Designing a minibinder for a cadherin domain of protocadherin alpha-C2

The target, a cadherin domain of protocadherin alpha-C2: LEDSYSIYIQENNLPGVLLCTVQATDPDEKENAEVTYSLLEREIQGLPVTSYVSINSASGSLYAVNSFDYEKFREFFVTVEAQDKGSPPLSSTVTANVYVVDMNDHAPHI

The starting binder, 80 residues long: QLHINFNPPLGTQIYKNDKEFMRGTKKDKRRIKRYLKRELKKAKKAGDKKLIKLIKRNMKRYERFFKEILKIFLKRLAAQ

This is the structural model for those sequences.
């Protein structure tokens, strides 16, 4: 069974930046190995997880929706579900803990 | 059961668990430092002052980044 992952991202990222790509594989078989990716629903600070991250269901690419500000938002977790199209379909989940890292380069540039 | 892996781009660091954190950060720190030093050499050879500045800024950003993720990791361990 999969342990949780820790993802460290720099604050003040550009909106839409690629955070990572999730890749699921079937160790026993690769025939018809099309995999669909989704984020399990949850709320983070009263908003849905999709307010913070987006996943491409076909590629597994995880994107930041907006820039993260360490002073407002420091950590959260997301759970990704991967499901193949086998018979029967196999699925797995993995949880990633996301840490927004203080880069101390936010001096207002006057 | 599907095996799930994460593939980070250069600006994101991902570690499978606490056990992998220390080894992974040392490896990634060396890899990134080596890459940026090589890019700095190329920029100096080309006389590209703007790019030299950018690379030096990124070197400082990554030094800070790895210091900060170690702090987060150690705080998390202390809270267990």

The site consists mostly of target strands. The binder's first strand pairs with the backbone of target Thr21, Gln23 and Thr25, and its second with target Ser6 and Tyr8. Its second helix lies across target Tyr8, Gln10 and the stretch from Tyr99 to Asp105.

All structures and outcomes here are computed predictions, not measurements. Each variant adds mutations to the best binder so far, called the incumbent.

Is predicted binding increased, decreased or unchanged by aspartate in place of Glu20, asparagine in place of Asp28, leucine in place of Lys37 and lysine in place of Arg76? Greatly increased, and this variant becomes the incumbent. Only position 76 touches the target steadily. Lysine still rests against target Tyr99, but its hydrogen bond goes to target Ser6 where arginine's went to Tyr99. The shorter side chain may fit better, though no single mutation can take the credit.

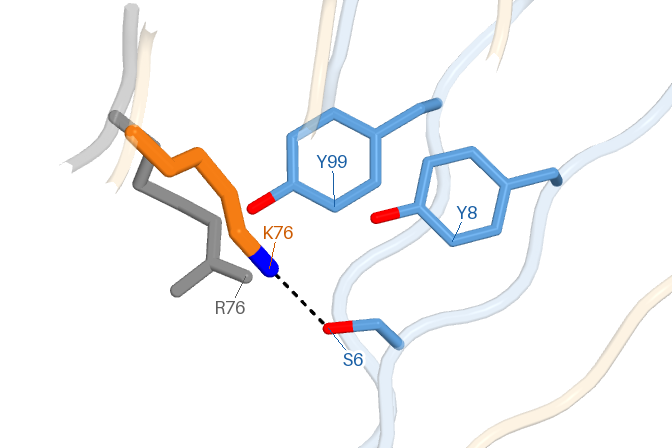
Lysine (orange) in place of Arg76 (gray), with target Ser6, Tyr8 and Tyr99 (blue). Throughout, dashed lines are the polar contacts of just the one model drawn; the text counts only contacts that most of the models share.

What do tryptophan in place of Gln1, glutamine in place of Ile4, isoleucine in place of Phe6 and asparagine in place of Tyr15 do to predicted affinity? They reduce it sharply. Trp1 gains contacts, but position 4 leaves target Ser92, Thr93 and Val94, position 6 leaves target Tyr5, Cys20, Val22 and Val94, and position 15 leaves target Tyr8. Losing so much nonpolar packing probably outweighs the gains.

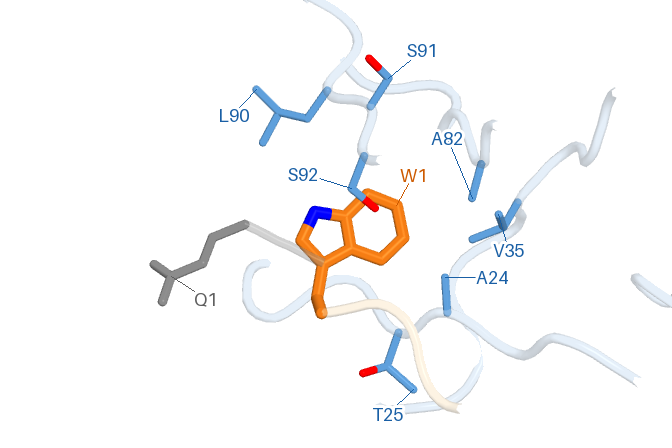
Tryptophan in place of Gln1 near target Ala24, Thr25 and Ser92, with the old binder laid onto the new pose.

How is modelled binding affected by glutamate in place of Gln13, glutamine in place of Lys16, glycine in place of Arg61 and glutamate in place of Phe73? Very negatively, and no reliable complex emerges. In the incumbent, Lys16 and Arg61 form salt bridges with target Asp3 and Asp105, respectively. Removing both positive charges while adding negative ones plausibly suits these acidic spots poorly.

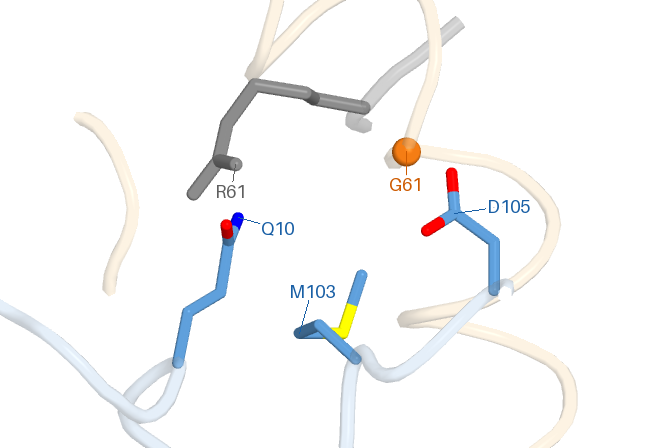
Glycine in place of Arg61, with target Gln10, Met103 and Asp105.

Is it good or bad news to put methionine in place of His3, glutamine in place of Phe6, serine in place of Gln13 and threonine in place of Arg64? Bad news: predicted binding suffers. Gln6 keeps target Tyr5 but loses target Cys20, Val22 and Val94, a nonpolar patch unlikely to welcome an amide. Thr64 also lacks arginine's salt bridge to target Asp102. Either loss could contribute.

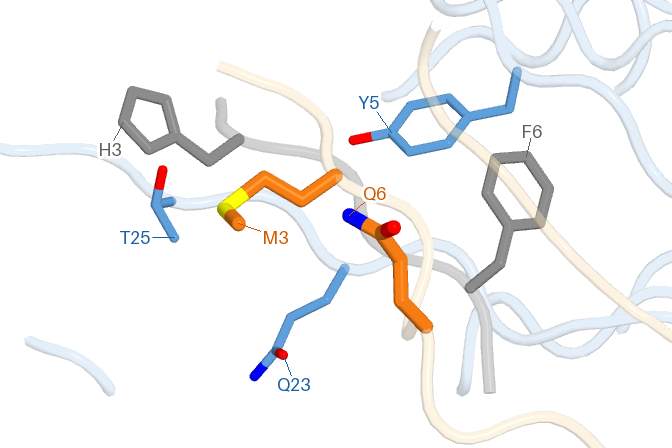
Glutamine in place of Phe6 and methionine in place of His3 near target Tyr5, Gln23 and Thr25, with the old binder laid onto the new pose.

Does phenylalanine in place of Leu36 increase predicted binding, decrease it or leave it unchanged? It increases it, and the mutation is kept. Leu36, in the first helix, has no steady target contact, and phenylalanine only grazes target Ile110. Elsewhere, binder Arg64 gains a hydrogen bond to the backbone of target Met103, and binder Phe65 meets target Ile9. The larger ring may help indirectly by settling the second helix.

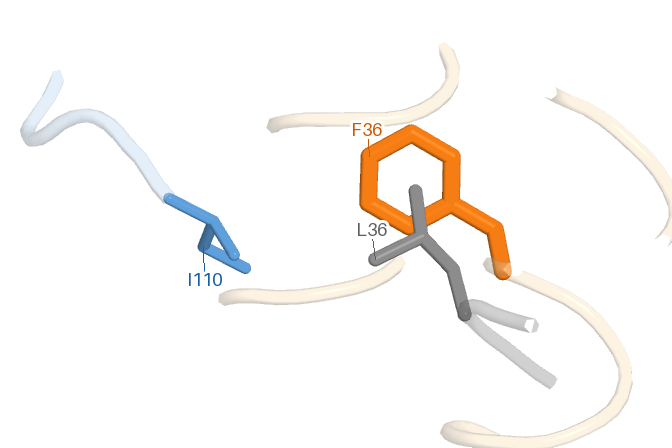
Phenylalanine in place of Leu36, with target Ile110.

What happens to expected affinity with tyrosine in place of Leu2, glycine in place of Asn58, lysine in place of Arg61 and leucine in place of Phe65? It falls steeply, and the binder cannot be placed with confidence. The incumbent's Leu2 nestles among target Ala24, Asp26, Ala82 and Leu90, where tyrosine may be too bulky. Its Phe65 spans target Tyr8 through Gln10, Val101 and Met103, a surface leucine may underfill. Glycine also tends to loosen helices, so the cause remains open.

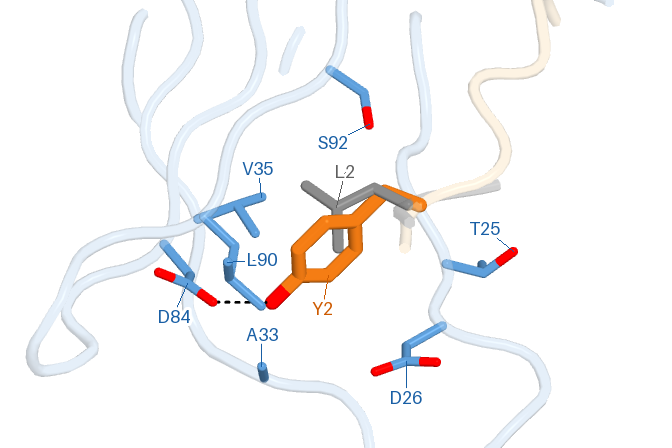
Tyrosine in place of Leu2, with target Asp26, Leu90 and Ser92.

How does computed binding respond to methionine in place of Leu10, leucine in place of Ile55, methionine in place of Asn58 and glutamate in place of Arg64? Very negatively. Arg64 forms a salt bridge with target Asp102 and lies against target Met103 and Asn104, whereas glutamate merely brushes Met103. Reversing the charge near an aspartate is a likely cause, although position 58 also loses target Ile110.

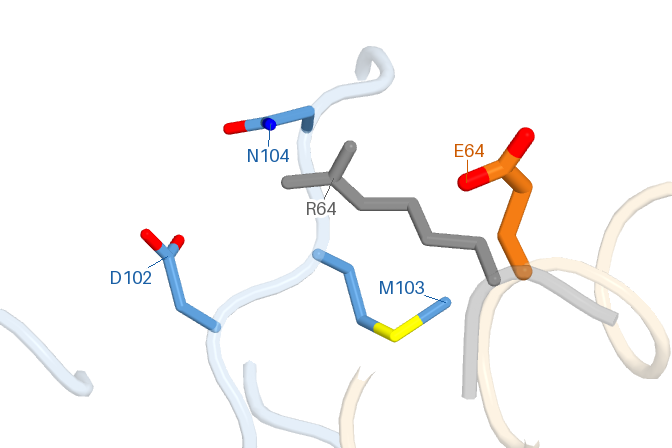
Glutamate in place of Arg64, with target Asp102, Met103 and Asn104.

Is leucine in place of Arg61 good or bad news? Bad news: predicted binding suffers greatly, with no dependable pose. From the second helix, Arg61 hydrogen-bonds to target Gln10, leans on target Met103 and pairs with target Asp105. Leucine could supply nonpolar contact but neither polar interaction. This lone mutation suggests that arginine's charged, hydrogen-bonding tip matters here.

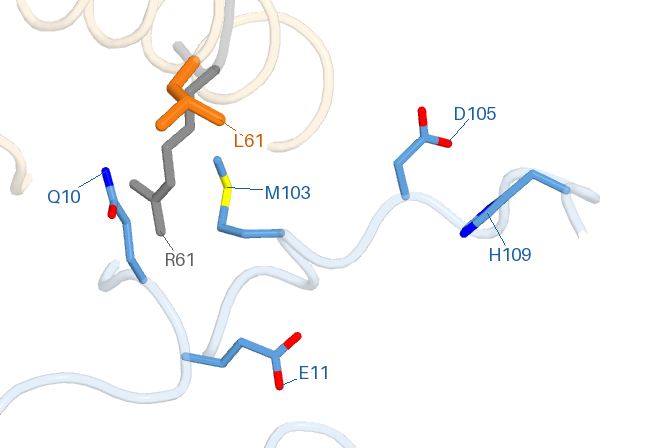
Leucine in place of Arg61, with target Gln10, Met103 and Asp105.

With glutamine in place of Arg61 and serine in place of Tyr62, is modelled binding increased, decreased or unchanged? Greatly decreased, and again the pose is uncertain. Both original residues hydrogen-bond to target Gln10. Glutamine has no charge to offer target Asp105, and serine has far less reach than tyrosine, so polarity alone seems insufficient for this pair.

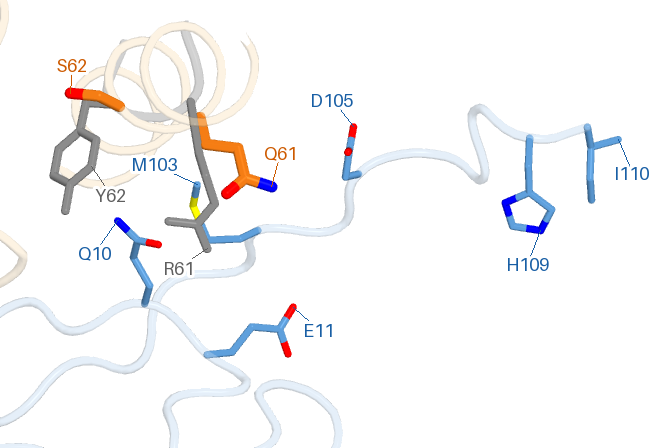
Glutamine in place of Arg61 and serine in place of Tyr62, with target Gln10, Met103 and Asp105.

What do isoleucine in place of Leu2, tryptophan in place of His3, glutamate in place of Tyr62 and isoleucine in place of Phe73 do to predicted affinity? They reduce it greatly. Contacts at positions 62 and 73 hold, but the first strand appears to slip. Position 3 pairs with target Gln23 instead of Thr25, displacing binder Asn5, while Ile2 takes over target Ser92 and Val94 from binder Ile4. That shifted pairing may explain the drop.

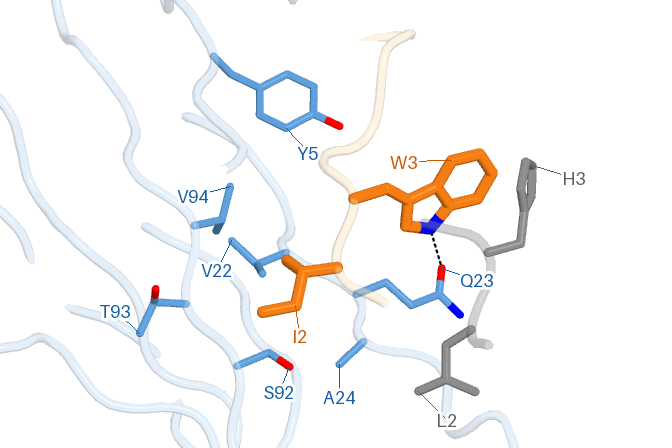
Isoleucine in place of Leu2 and tryptophan in place of His3 near target Gln23, Ser92 and Val94, with the old binder laid onto the new pose.

How is predicted binding affected by tyrosine in place of the binder's Thr25 and valine in place of Ile55? Positively, and both mutations join the incumbent. Neither helical position holds a steady target contact before or after. Binder Pro9 gains contact with target Cys20, but the contacts do not clearly explain the improvement.

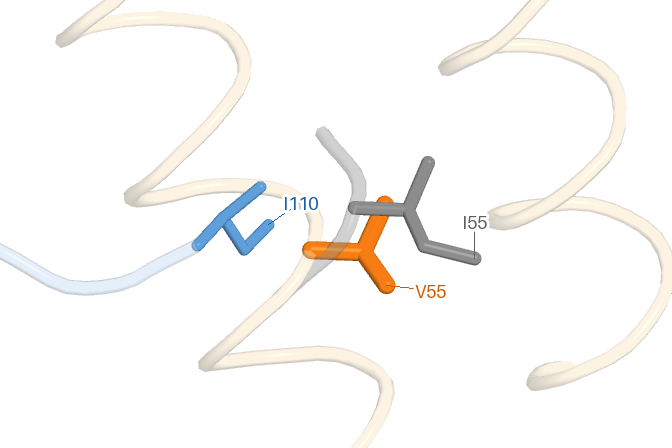
Valine in place of Ile55, with target Ile110.

Is it good or bad news to have arginine in place of Met22, lysine in place of Gly24, threonine in place of Ile32 and serine in place of Ala46? Good news: computed binding rises, and all four are carried forward. They sit in the first helix without steady target contact. Binder Gln13 gains packing against target Tyr8, while binder Asn17 loses a backbone hydrogen bond to target Ser4. Added positive charge might suit this acidic target, but the contacts leave the gain unexplained.

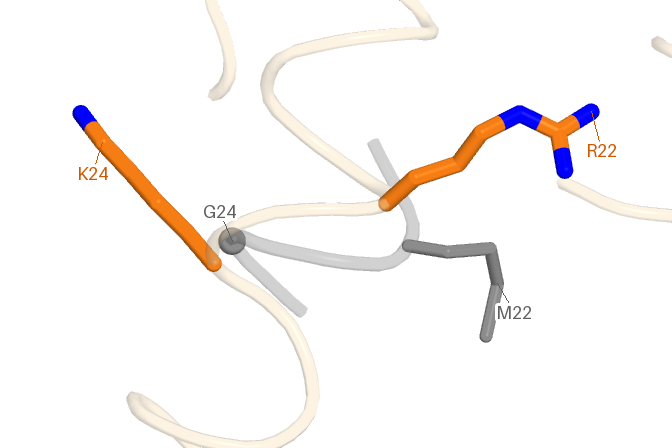
Arginine in place of Met22 and lysine in place of Gly24, with no target residue near enough to draw.

Do methionine in place of Gln13 and glutamate in place of Ile72 increase predicted binding, decrease it or leave it unchanged? They decrease it greatly. Position 13 loses its backbone pairing with target Tyr8, position 72 loses target Tyr99, and binder Thr12 lets go of target Leu19. A loosened second strand and a charge beside the target's aromatic rings could both be costly.

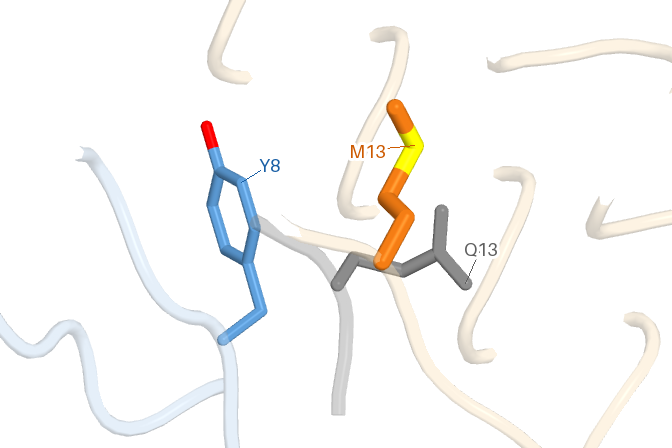
Methionine in place of Gln13, with target Tyr8.

What do isoleucine in place of Leu2 and phenylalanine in place of Gln13 do to modelled affinity? They lower it sharply. Ile2 keeps target Ala24 and Ser92 and gains target Asp84, but loses target Asp26, Ala82, Gln83 and Leu90. Isoleucine branches closer to the backbone than leucine and may fit this pocket less well. Phe13 retains its contacts with target Tyr8, though the second helix loses some of its hold.

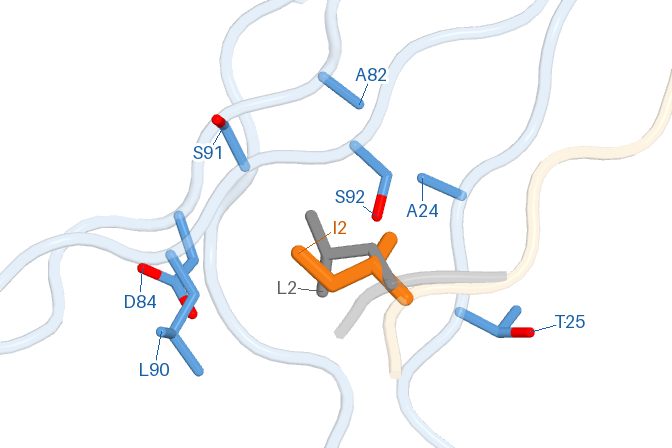
Isoleucine in place of Leu2, with target Ala24, Ala82, Asp84, Leu90 and Ser92.

How is expected binding affected by phenylalanine in place of Gln13 alone? Negatively. Pairing and packing with target Tyr8 persist, but binder Tyr62, Ile72 and Lys76 lose target Gln10, Tyr99 and Ser6, respectively, perhaps because the ring nudges the second helix. The decline is smaller than in the previous variant, which suggests that isoleucine at position 2 carries its own cost.

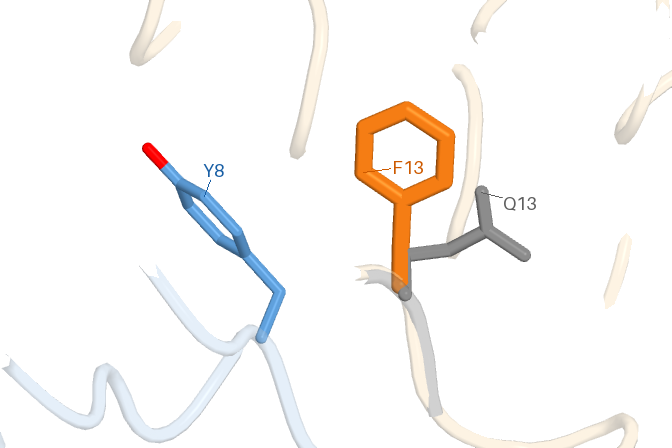
Phenylalanine in place of Gln13, with target Tyr8.

Are serine in place of Asn5, leucine in place of Tyr15, tyrosine in place of Lys16 and phenylalanine in place of Ile72 good or bad news? Bad news: predicted binding suffers heavily, and no trustworthy pose results. The incumbent's Asn5 pairs with target Gln23, while its Tyr15, Lys16 and Ile72 together cover target Tyr5, Tyr8 and Tyr99. Reshaping them may spoil the fit around these rings, but no one mutation can be blamed.

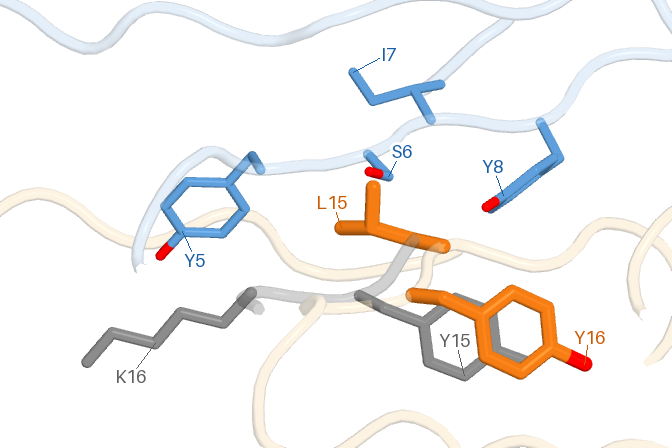
Leucine in place of Tyr15 and tyrosine in place of Lys16 near target Tyr5 through Tyr8, with the variant laid onto the earlier design's pose.

Is computed binding increased, decreased or unchanged by tyrosine in place of Gln1, asparagine in place of Ile4, tyrosine in place of Gly11 and glutamine in place of Arg64? Greatly decreased, and the binder shifts position. Asn4 abandons target Ser92, Thr93 and Val94, and Gln64 loses arginine's bonds to target Asp102. Both tyrosines find new contacts, apparently too little to replace a nonpolar anchor and a salt bridge.

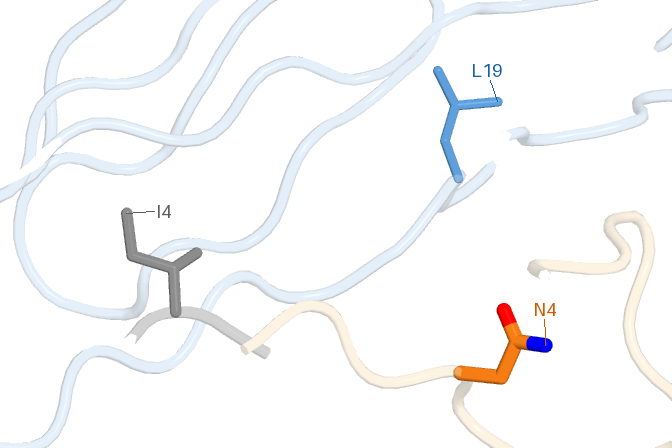
Asparagine in place of Ile4 near target Leu19, with the old binder laid onto the new pose.

What do tryptophan in place of Thr12 and tyrosine in place of Glu68 do to predicted affinity? They reduce it greatly, leaving no convincing complex. Thr12, in a loop, touches target Leu19 and hydrogen-bonds to its backbone, a role for which tryptophan may be too large. Glu68 rests on target Val101 near the like-charged Asp102, but any relief from removing that repulsion does not rescue the variant.

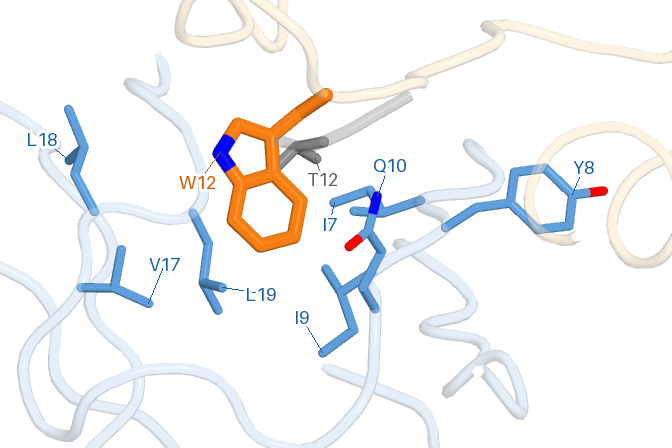
Tryptophan in place of Thr12, with target Ile7 through Gln10 and Val17 through Leu19.

The best design overall carries Asp20, Arg22, Lys24, Tyr25, Asn28, Thr32, Phe36, Leu37, Ser46, Val55 and Lys76. Its predicted binding is far better than the starting binder's, and its interface is modelled with confidence.

Its sequence: QLHINFNPPLGTQIYKNDKDFRRKYKKNKRRTKRYFLRELKKAKKSGDKKLIKLVKRNMKRYERFFKEILKIFLKKLAAQ

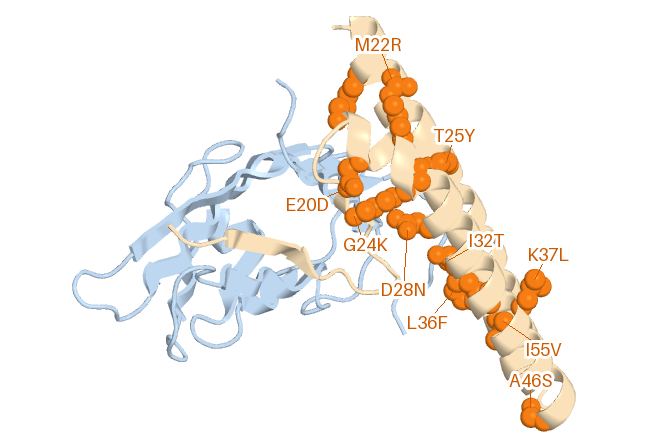
The final complex, with the target pale blue, the binder pale orange and side chains that differ from the start as orange spheres.

The predictions favor a binder that pairs its two strands with the target's and anchors them with well-fitted nonpolar side chains: Leu2 between target Ala24, Ala82 and Leu90, Ile4 against target Val94, and Phe6 and Ile14 over target Tyr5, Ile7 and Cys20. Small, hydrogen-bonding Thr12 suits target Leu19, while Gln13 and Tyr15 suit target Tyr8. On the second helix, they favor arginines at 61 and 64 facing target Asp105 and Asp102, aromatic Phe65 and nonpolar Ile72 around target Tyr8, and Lys76 reaching target Ser6 and Tyr99. The evidence is most direct for Arg61, Gln13 and Leu2; the rest comes from grouped mutations or contacts alone.

The predictions disfavor removing those arginines, making the nonpolar anchors polar, shifting the first strand's pairing, or putting large rings at positions 12 and 13. They favor preserving this interface while varying the helical positions behind it, as with Phe36.